The target is the archaeal large ribosomal subunit protein uL29.

Target sequence: MSRKAAALRELAPEERVARLGELRSELMHERGVASMGGQPASPGKMRSLRKQVARLQTVMRELGERYG

Starting minibinder sequence: SFNLDRIVDFLVNNNPDDFRLFIAAFLERLREGDPSAERRLRRALSLGRASSSPAARRIAREAERDLREFERRNRRS

Structure prediction before any mutation:
Amino acid sequence: MSRKAAALRELAPEERVARLGELRSELMHERGVASMGGQPASPGKMRSLRKQVARLQTVMRELGERYG
Amino acid sequence: SFNLDRIVDFLVNNNPDDFRLFIAAFLERLREGDPSAERRLRRALSLGRASSSPAARRIAREAERDLREFERRNRRS
Repeated sequence: MSRKAAALRELAPEERVARLGELRSELMHERGVASMGGQPASPGKMRSLRKQVARLQTVMRELGERYG
Repeated sequence: SFNLDRIVDFLVNNNPDDFRLFIAAFLERLREGDPSAERRLRRALSLGRASSSPAARRIAREAERDLREFERRNRRS
């Protein structure tokens, strides 16, 4: 288990929900910038954001967190 | 560090469904016996009630009813 995944497990459940919302909002912003025909703000940033979302979703799934 | 006021403001303005999930997770933590969650949940609900978002206000009112029922059951135990 990575240090980043361990840090996510230390959050309170509501903090994980909030973090996921923030990450998805950041992804939508980065994708919107790319779709306007300009250069993406950073391809590395897009990849990092996708990794963070995937890691957080994996942690939430492992913890059995379903709220909707 | 986690700033409750900032996070609630973000959630209610970005996607009220995420605010609903945030509140649901808070309430579940309280039901599992973490009493420190109550004060923060009440603050989050107060912020939702003050929101310009009708959905956030509705979510907060519904959750307040759930919190009152939870408190009534615990008093009888």

Every complex here is modeled and every binding outcome predicted, with nothing measured.

## Candidate 1: F10L and D18I

The F10L/D18I form of the binder is predicted to grip the target far less tightly than the starting design, our first template. In the template, F10 on helix 1 rests against target G21, E22 and S25, while D18 on helix 2 only grazes target V17 and G21. The variant has no reliable placement, so contacts cannot tell us which change is responsible.

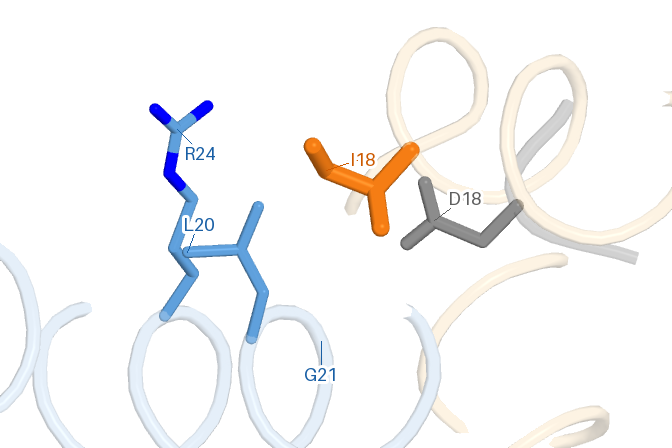
D18I is shown near target L20, G21 and R24, with the old side chain gray, the new one orange and target residues blue. Throughout, dashed lines are the polar contacts of just the one model drawn; the discussion ignores those that don't recur across predictions.

## Candidate 2: F10S and R29V

The F10S/R29V variant is expected to bind much less strongly. Serine removes the ring at position 10, and valine cannot reproduce the salt bridge to target E14 made by R29, which also lies against target A12 and P13. Either loss could matter, though the new pose is too uncertain to read.

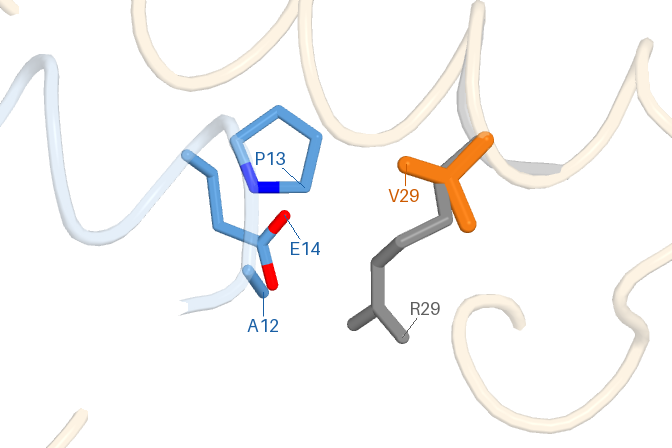
R29V is overlaid on the template's pose beside target A12, P13 and E14.

## Candidate 3: L21F and A24R

With L21F and A24R, the modeled interaction is severely undermined. Both original helix 2 residues touch target Y67. Two larger side chains may crowd that tyrosine, but there is no dependable pose to confirm it.

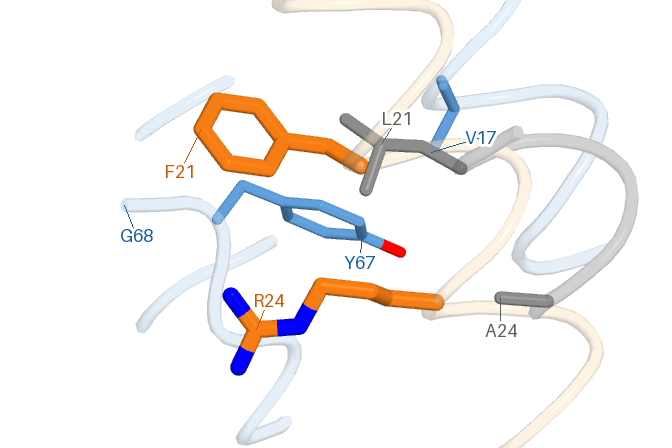
L21F and A24R appear with target V17, Y67 and G68.

## Candidate 4: F10L and F22Y

On this prediction, F10L with F22Y would make binding weaker. L10 keeps the partners of F10, and Y22 on helix 2 adds target V17 to E14 and A18. Binder I7 gains target A18 and E22, while binder L11 loses A18. These contacts do not explain the decline, though partly burying tyrosine's hydroxyl could carry a cost.

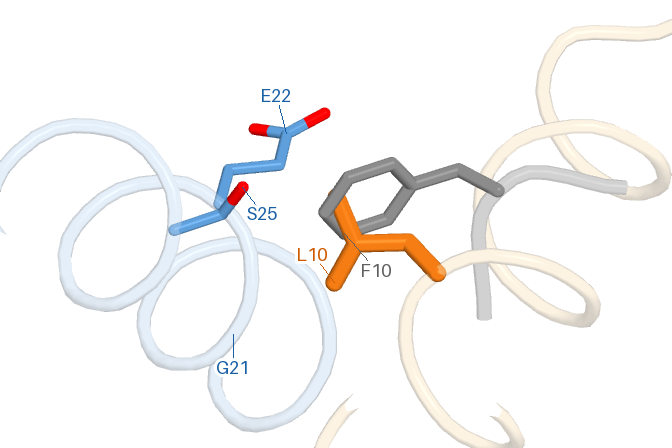
F10L is shown with target G21, E22 and S25.

## Candidate 5: F10Q and S36E

Here is the prediction for F10Q/S36E: it binds the target much worse. Glutamine puts a polar amide where the ring meets target G21, E22 and S25, whereas S36 on helix 3 has no lasting contact to lose. That makes position 10 the likelier cause, although the variant cannot be placed with confidence.

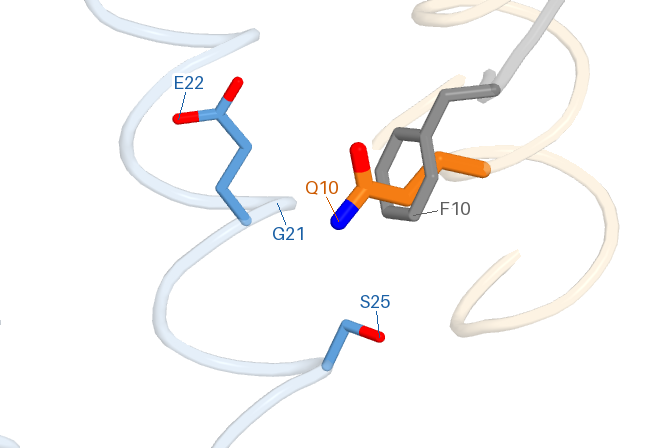
F10Q appears beside target G21, E22 and S25.

## Candidate 6: F22N and A25Y

The F22N/A25Y form is computed to grip far less tightly. In the template, F22 covers target E14 and A18, and little A25 fits against target P13, E14 and Y67. No trustworthy pose emerges, but asparagine plausibly supplies too little nonpolar surface, or tyrosine too much bulk.

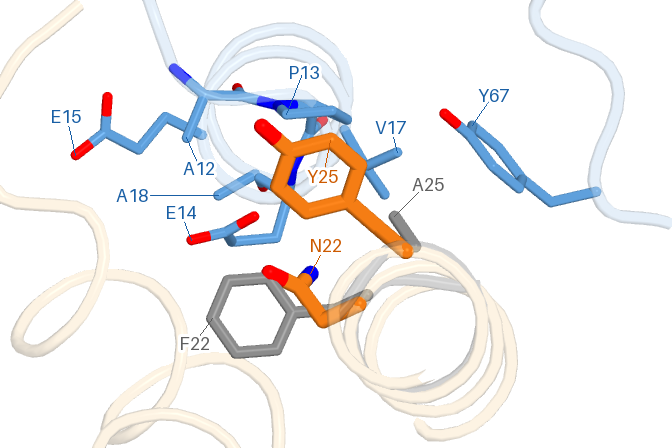
A25Y and F22N are laid onto the template's pose near target P13, E14, V17 and A18.

## Candidate 7: F2K and L21N

The F2K/L21N variant is predicted to bind about as strongly as the template, which stays. In the binder's opening loop, K2 gives up the contact F2 makes with target E15. N21 still meets target Y67 and also reaches V17. Either both positions are tolerant or the effects offset each other.

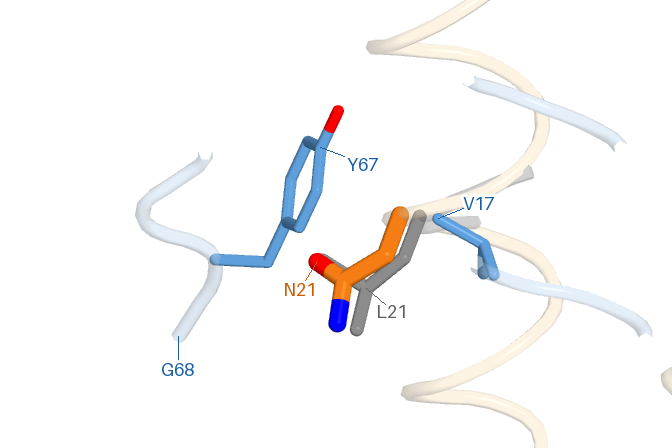
L21N is shown with target V17, Y67 and G68.

## Candidate 8: F10L and F26L

With F10L and F26L, the predicted interaction is greatly reinforced, and this becomes the template. L10 keeps target E22 but releases G21 and S25, while L26 on helix 2 touches target E14 as F26 does. Binder I7 now meets target A18 and E22, and R40 on helix 3 reaches target E14.

Smaller hydrophobic side chains may let the helices settle better against the target. Because F10L also appears in two weaker candidates, the credit goes to the pair.

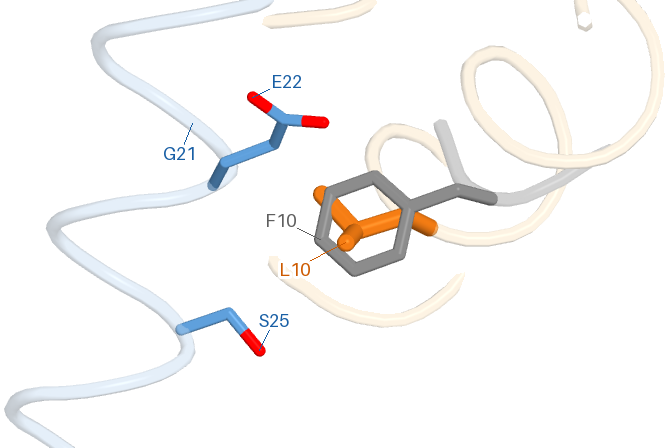
F10L appears with target G21, E22 and S25.

## Candidate 9: L11P and A25E

On this prediction, L11P with A25E would make binding much weaker. L11 only brushes target V17, A18 and G21, but proline can disrupt helix 1 itself. A25 sits against target P13 and E14, where glutamate would add bulk and a repelling charge. Without a reliable pose, both explanations remain inferences.

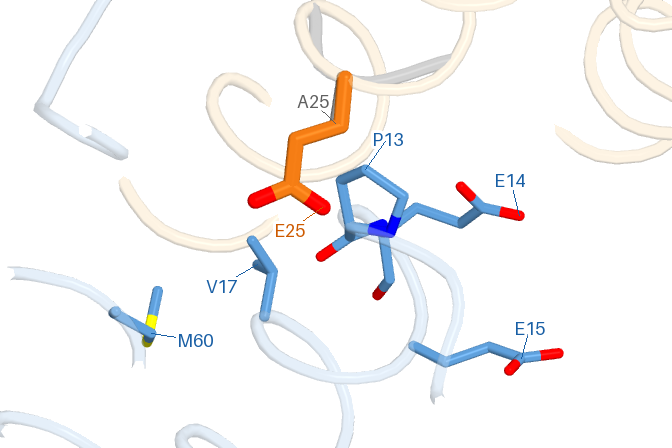
A25E is overlaid on the template's pose among target P13, E14, E15, V17 and M60.

## Candidate 10: R6L and R29M

For R6L/R29M, the computed verdict is that it binds far worse. In the template, R6 forms a salt bridge with target E22 and R29 with target E14. The variant's placement is uncertain, but neutral side chains can make neither bridge, which suggests that at least one charge pair matters.

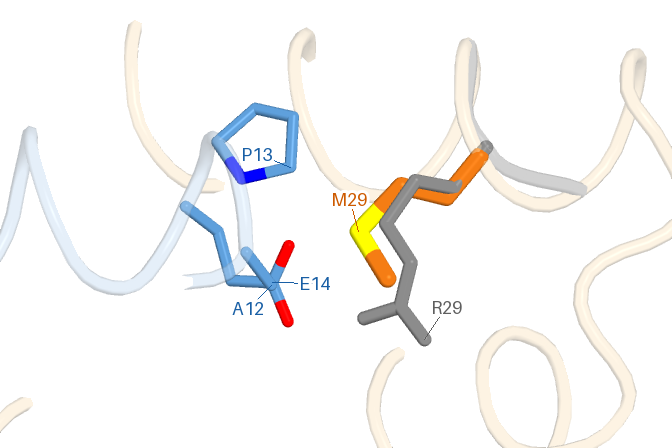
R29M is laid onto the template's pose beside target A12, P13 and E14.

## Candidate 11: D18I and E28D

The D18I/E28D form is predicted to grip more tightly and becomes the template. D18 has a salt bridge to target R24, which I18 trades for packing against target L20, G21 and R24. D28 hydrogen-bonds to target Y67, whereas E28 has no steady partner, and binder L11 gains target G21.

Isoleucine plausibly suits the surface formed by a leucine, a glycine and the nonpolar stem of an arginine, although E28D may contribute too. F10L and D18I fare badly together in candidate 1, so their value appears to depend on the surrounding sequence.

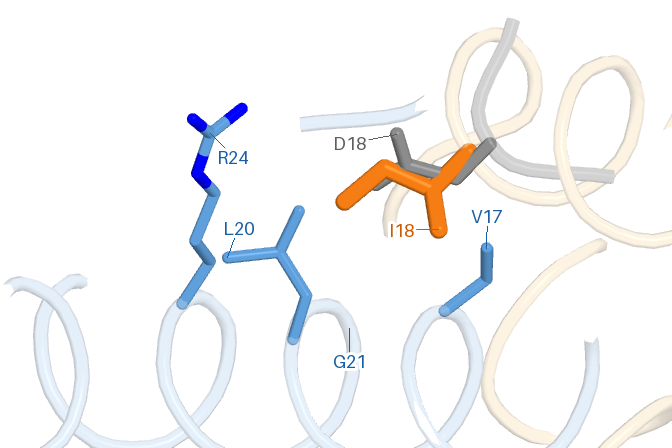
D18I is shown with target V17, L20, G21 and R24.

## Candidate 12: I7V and D17E

The I7V/D17E variant is expected to bind about as strongly, so the template stays. The shorter V7 keeps target A18 but loses E22, and binder position 17 makes no lasting contact either way. The extra reach of isoleucine seems dispensable.

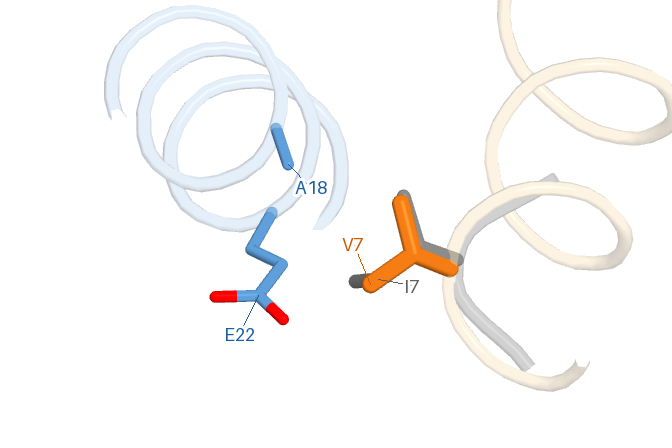
I7V appears beside target A18 and E22.

## Candidate 13: I18D and R40S

Due to I18D and R40S, the modeled interaction is badly undermined. D18 recovers its salt bridge to target R24 but gives up the isoleucine's packing, and binder L11 loses target G21. S40 drops the salt bridges R40 makes with target E14 and E15. The restored charge pair apparently cannot cover these combined losses.

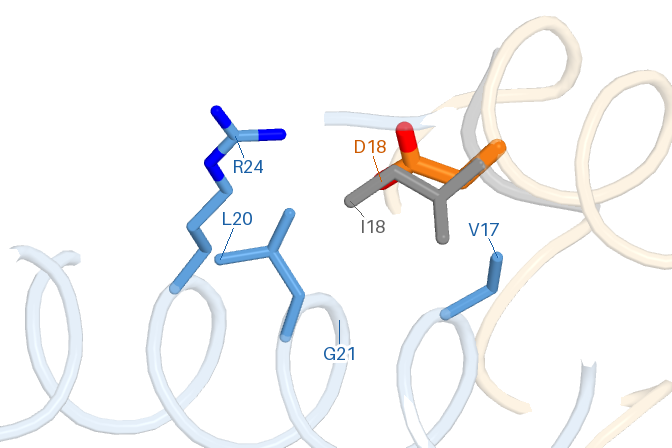
I18D is shown with target V17, L20, G21 and R24.

## Candidate 14: L21M and F22Y

On this prediction, L21M with F22Y would make binding weaker. M21 still touches target Y67, and Y22 keeps target E14 and A18. Elsewhere, binder R40 adds packing with target E15, but binder F2 loses target A18, and binder R6 and L10 both lose target E22. Changes on helix 2 may therefore be shifting helix 1.

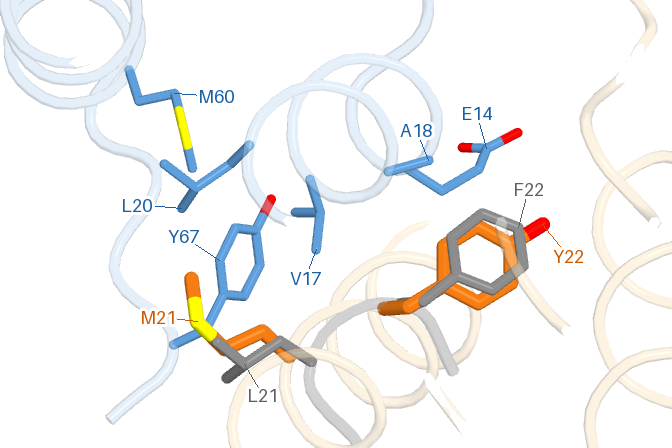
F22Y and L21M appear among target E14, V17, A18, L20, M60 and Y67.

## Candidate 15: N14D and R40S

Here is the prediction for N14D/R40S: it binds worse. D14 on helix 1 preserves the hydrogen bond from N14 to target S25 and adds packing there, while S40 again loses target E14 and E15. Two declines sharing R40S point toward a role for the arginine, though neither isolates it.

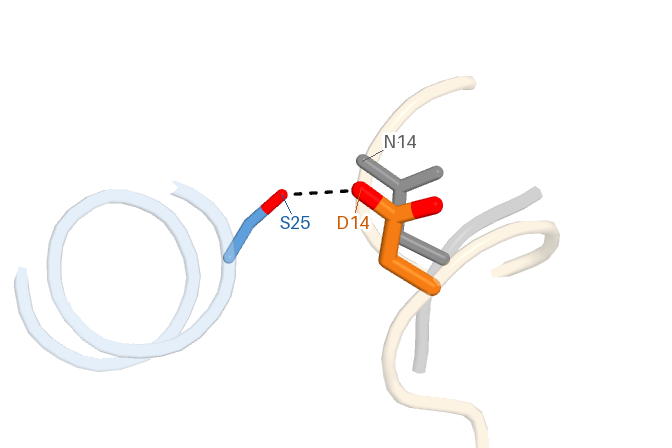
N14D is shown beside target S25.

## Candidate 16: F2R and N15Q

The F2R/N15Q form is computed to grip less tightly. Binder loop residue N15 only skims target R24, whereas Q15 hydrogen-bonds to it and to the target's G21 backbone, and lies against target G21 and M28. However, R2 loses the ring's contacts with target E15 and A18, and binder L11 and I18 both lose target G21. The glutamine may be displacing useful packing as it makes its own contacts.

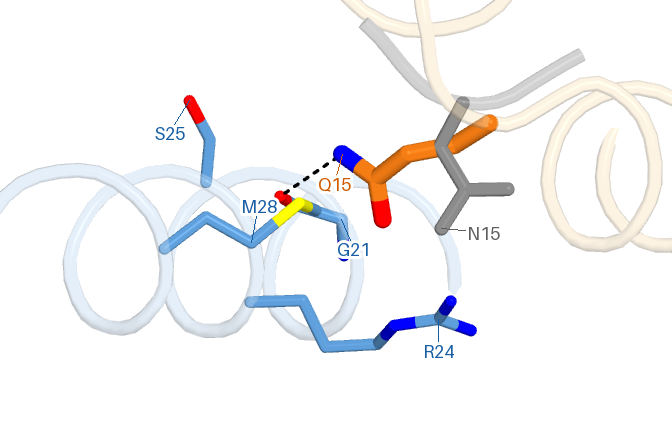
N15Q appears with target G21, R24, S25 and M28.

## Candidate 17: L10S and F22M

The L10S/F22M variant is predicted to bind much less strongly. S10 loses the leucine's contact with target E22, and the salt bridge from binder R6 to that residue goes too. Where F22 rests on target E14 and A18, M22 merely grazes target E14 and V17. Thinner packing on both helices is a likely explanation.

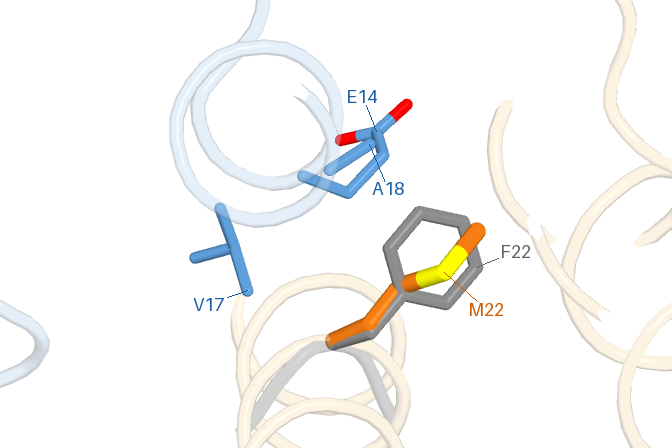
F22M is shown with target E14, V17 and A18.

## What the target wants

The best design is candidate 11, which carries F10L, D18I, F26L and E28D. It is predicted to bind far better than the start, with a confidently modeled interface.

Final sequence: SFNLDRIVDLLVNNNPDIFRLFIAALLDRLREGDPSAERRLRRALSLGRASSSPAARRIAREAERDLREFERRNRRS

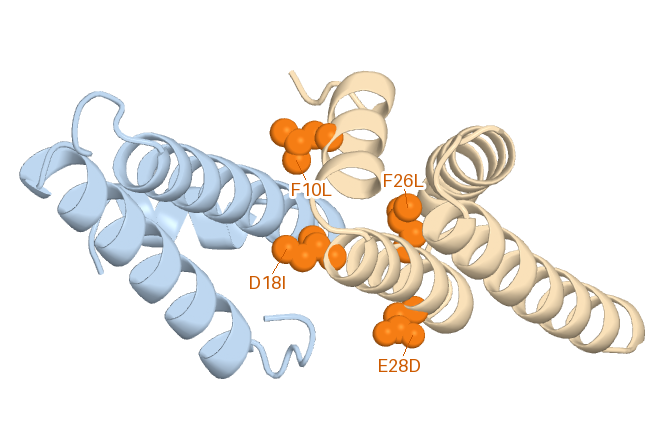
The final complex shows the target in pale blue and the binder in pale orange, with side chains that differ from the start as orange spheres.

The predictions favor a nonpolar center on the binder: I7, L10 and L11 along target A18, G21 and E22; I18 against target L20, G21 and R24; and F22, a small A25 and L26 around target E14. They favor positive charges facing the target's glutamates, with binder R6 at E22, R29 at E14, and R40 at E14 and E15. Binder N14 and D28 add hydrogen bonds to target S25 and Y67, respectively. Binder positions 2, 7 and 21 tolerate some substitutions.

The predictions disfavor removing those arginines, making binder position 10 polar, replacing F22, enlarging A25, putting proline in helix 1, or adding bulk at 21 and 24 together. Every change is tested in a pair, so these preferences are inferences that may shift with the rest of the sequence.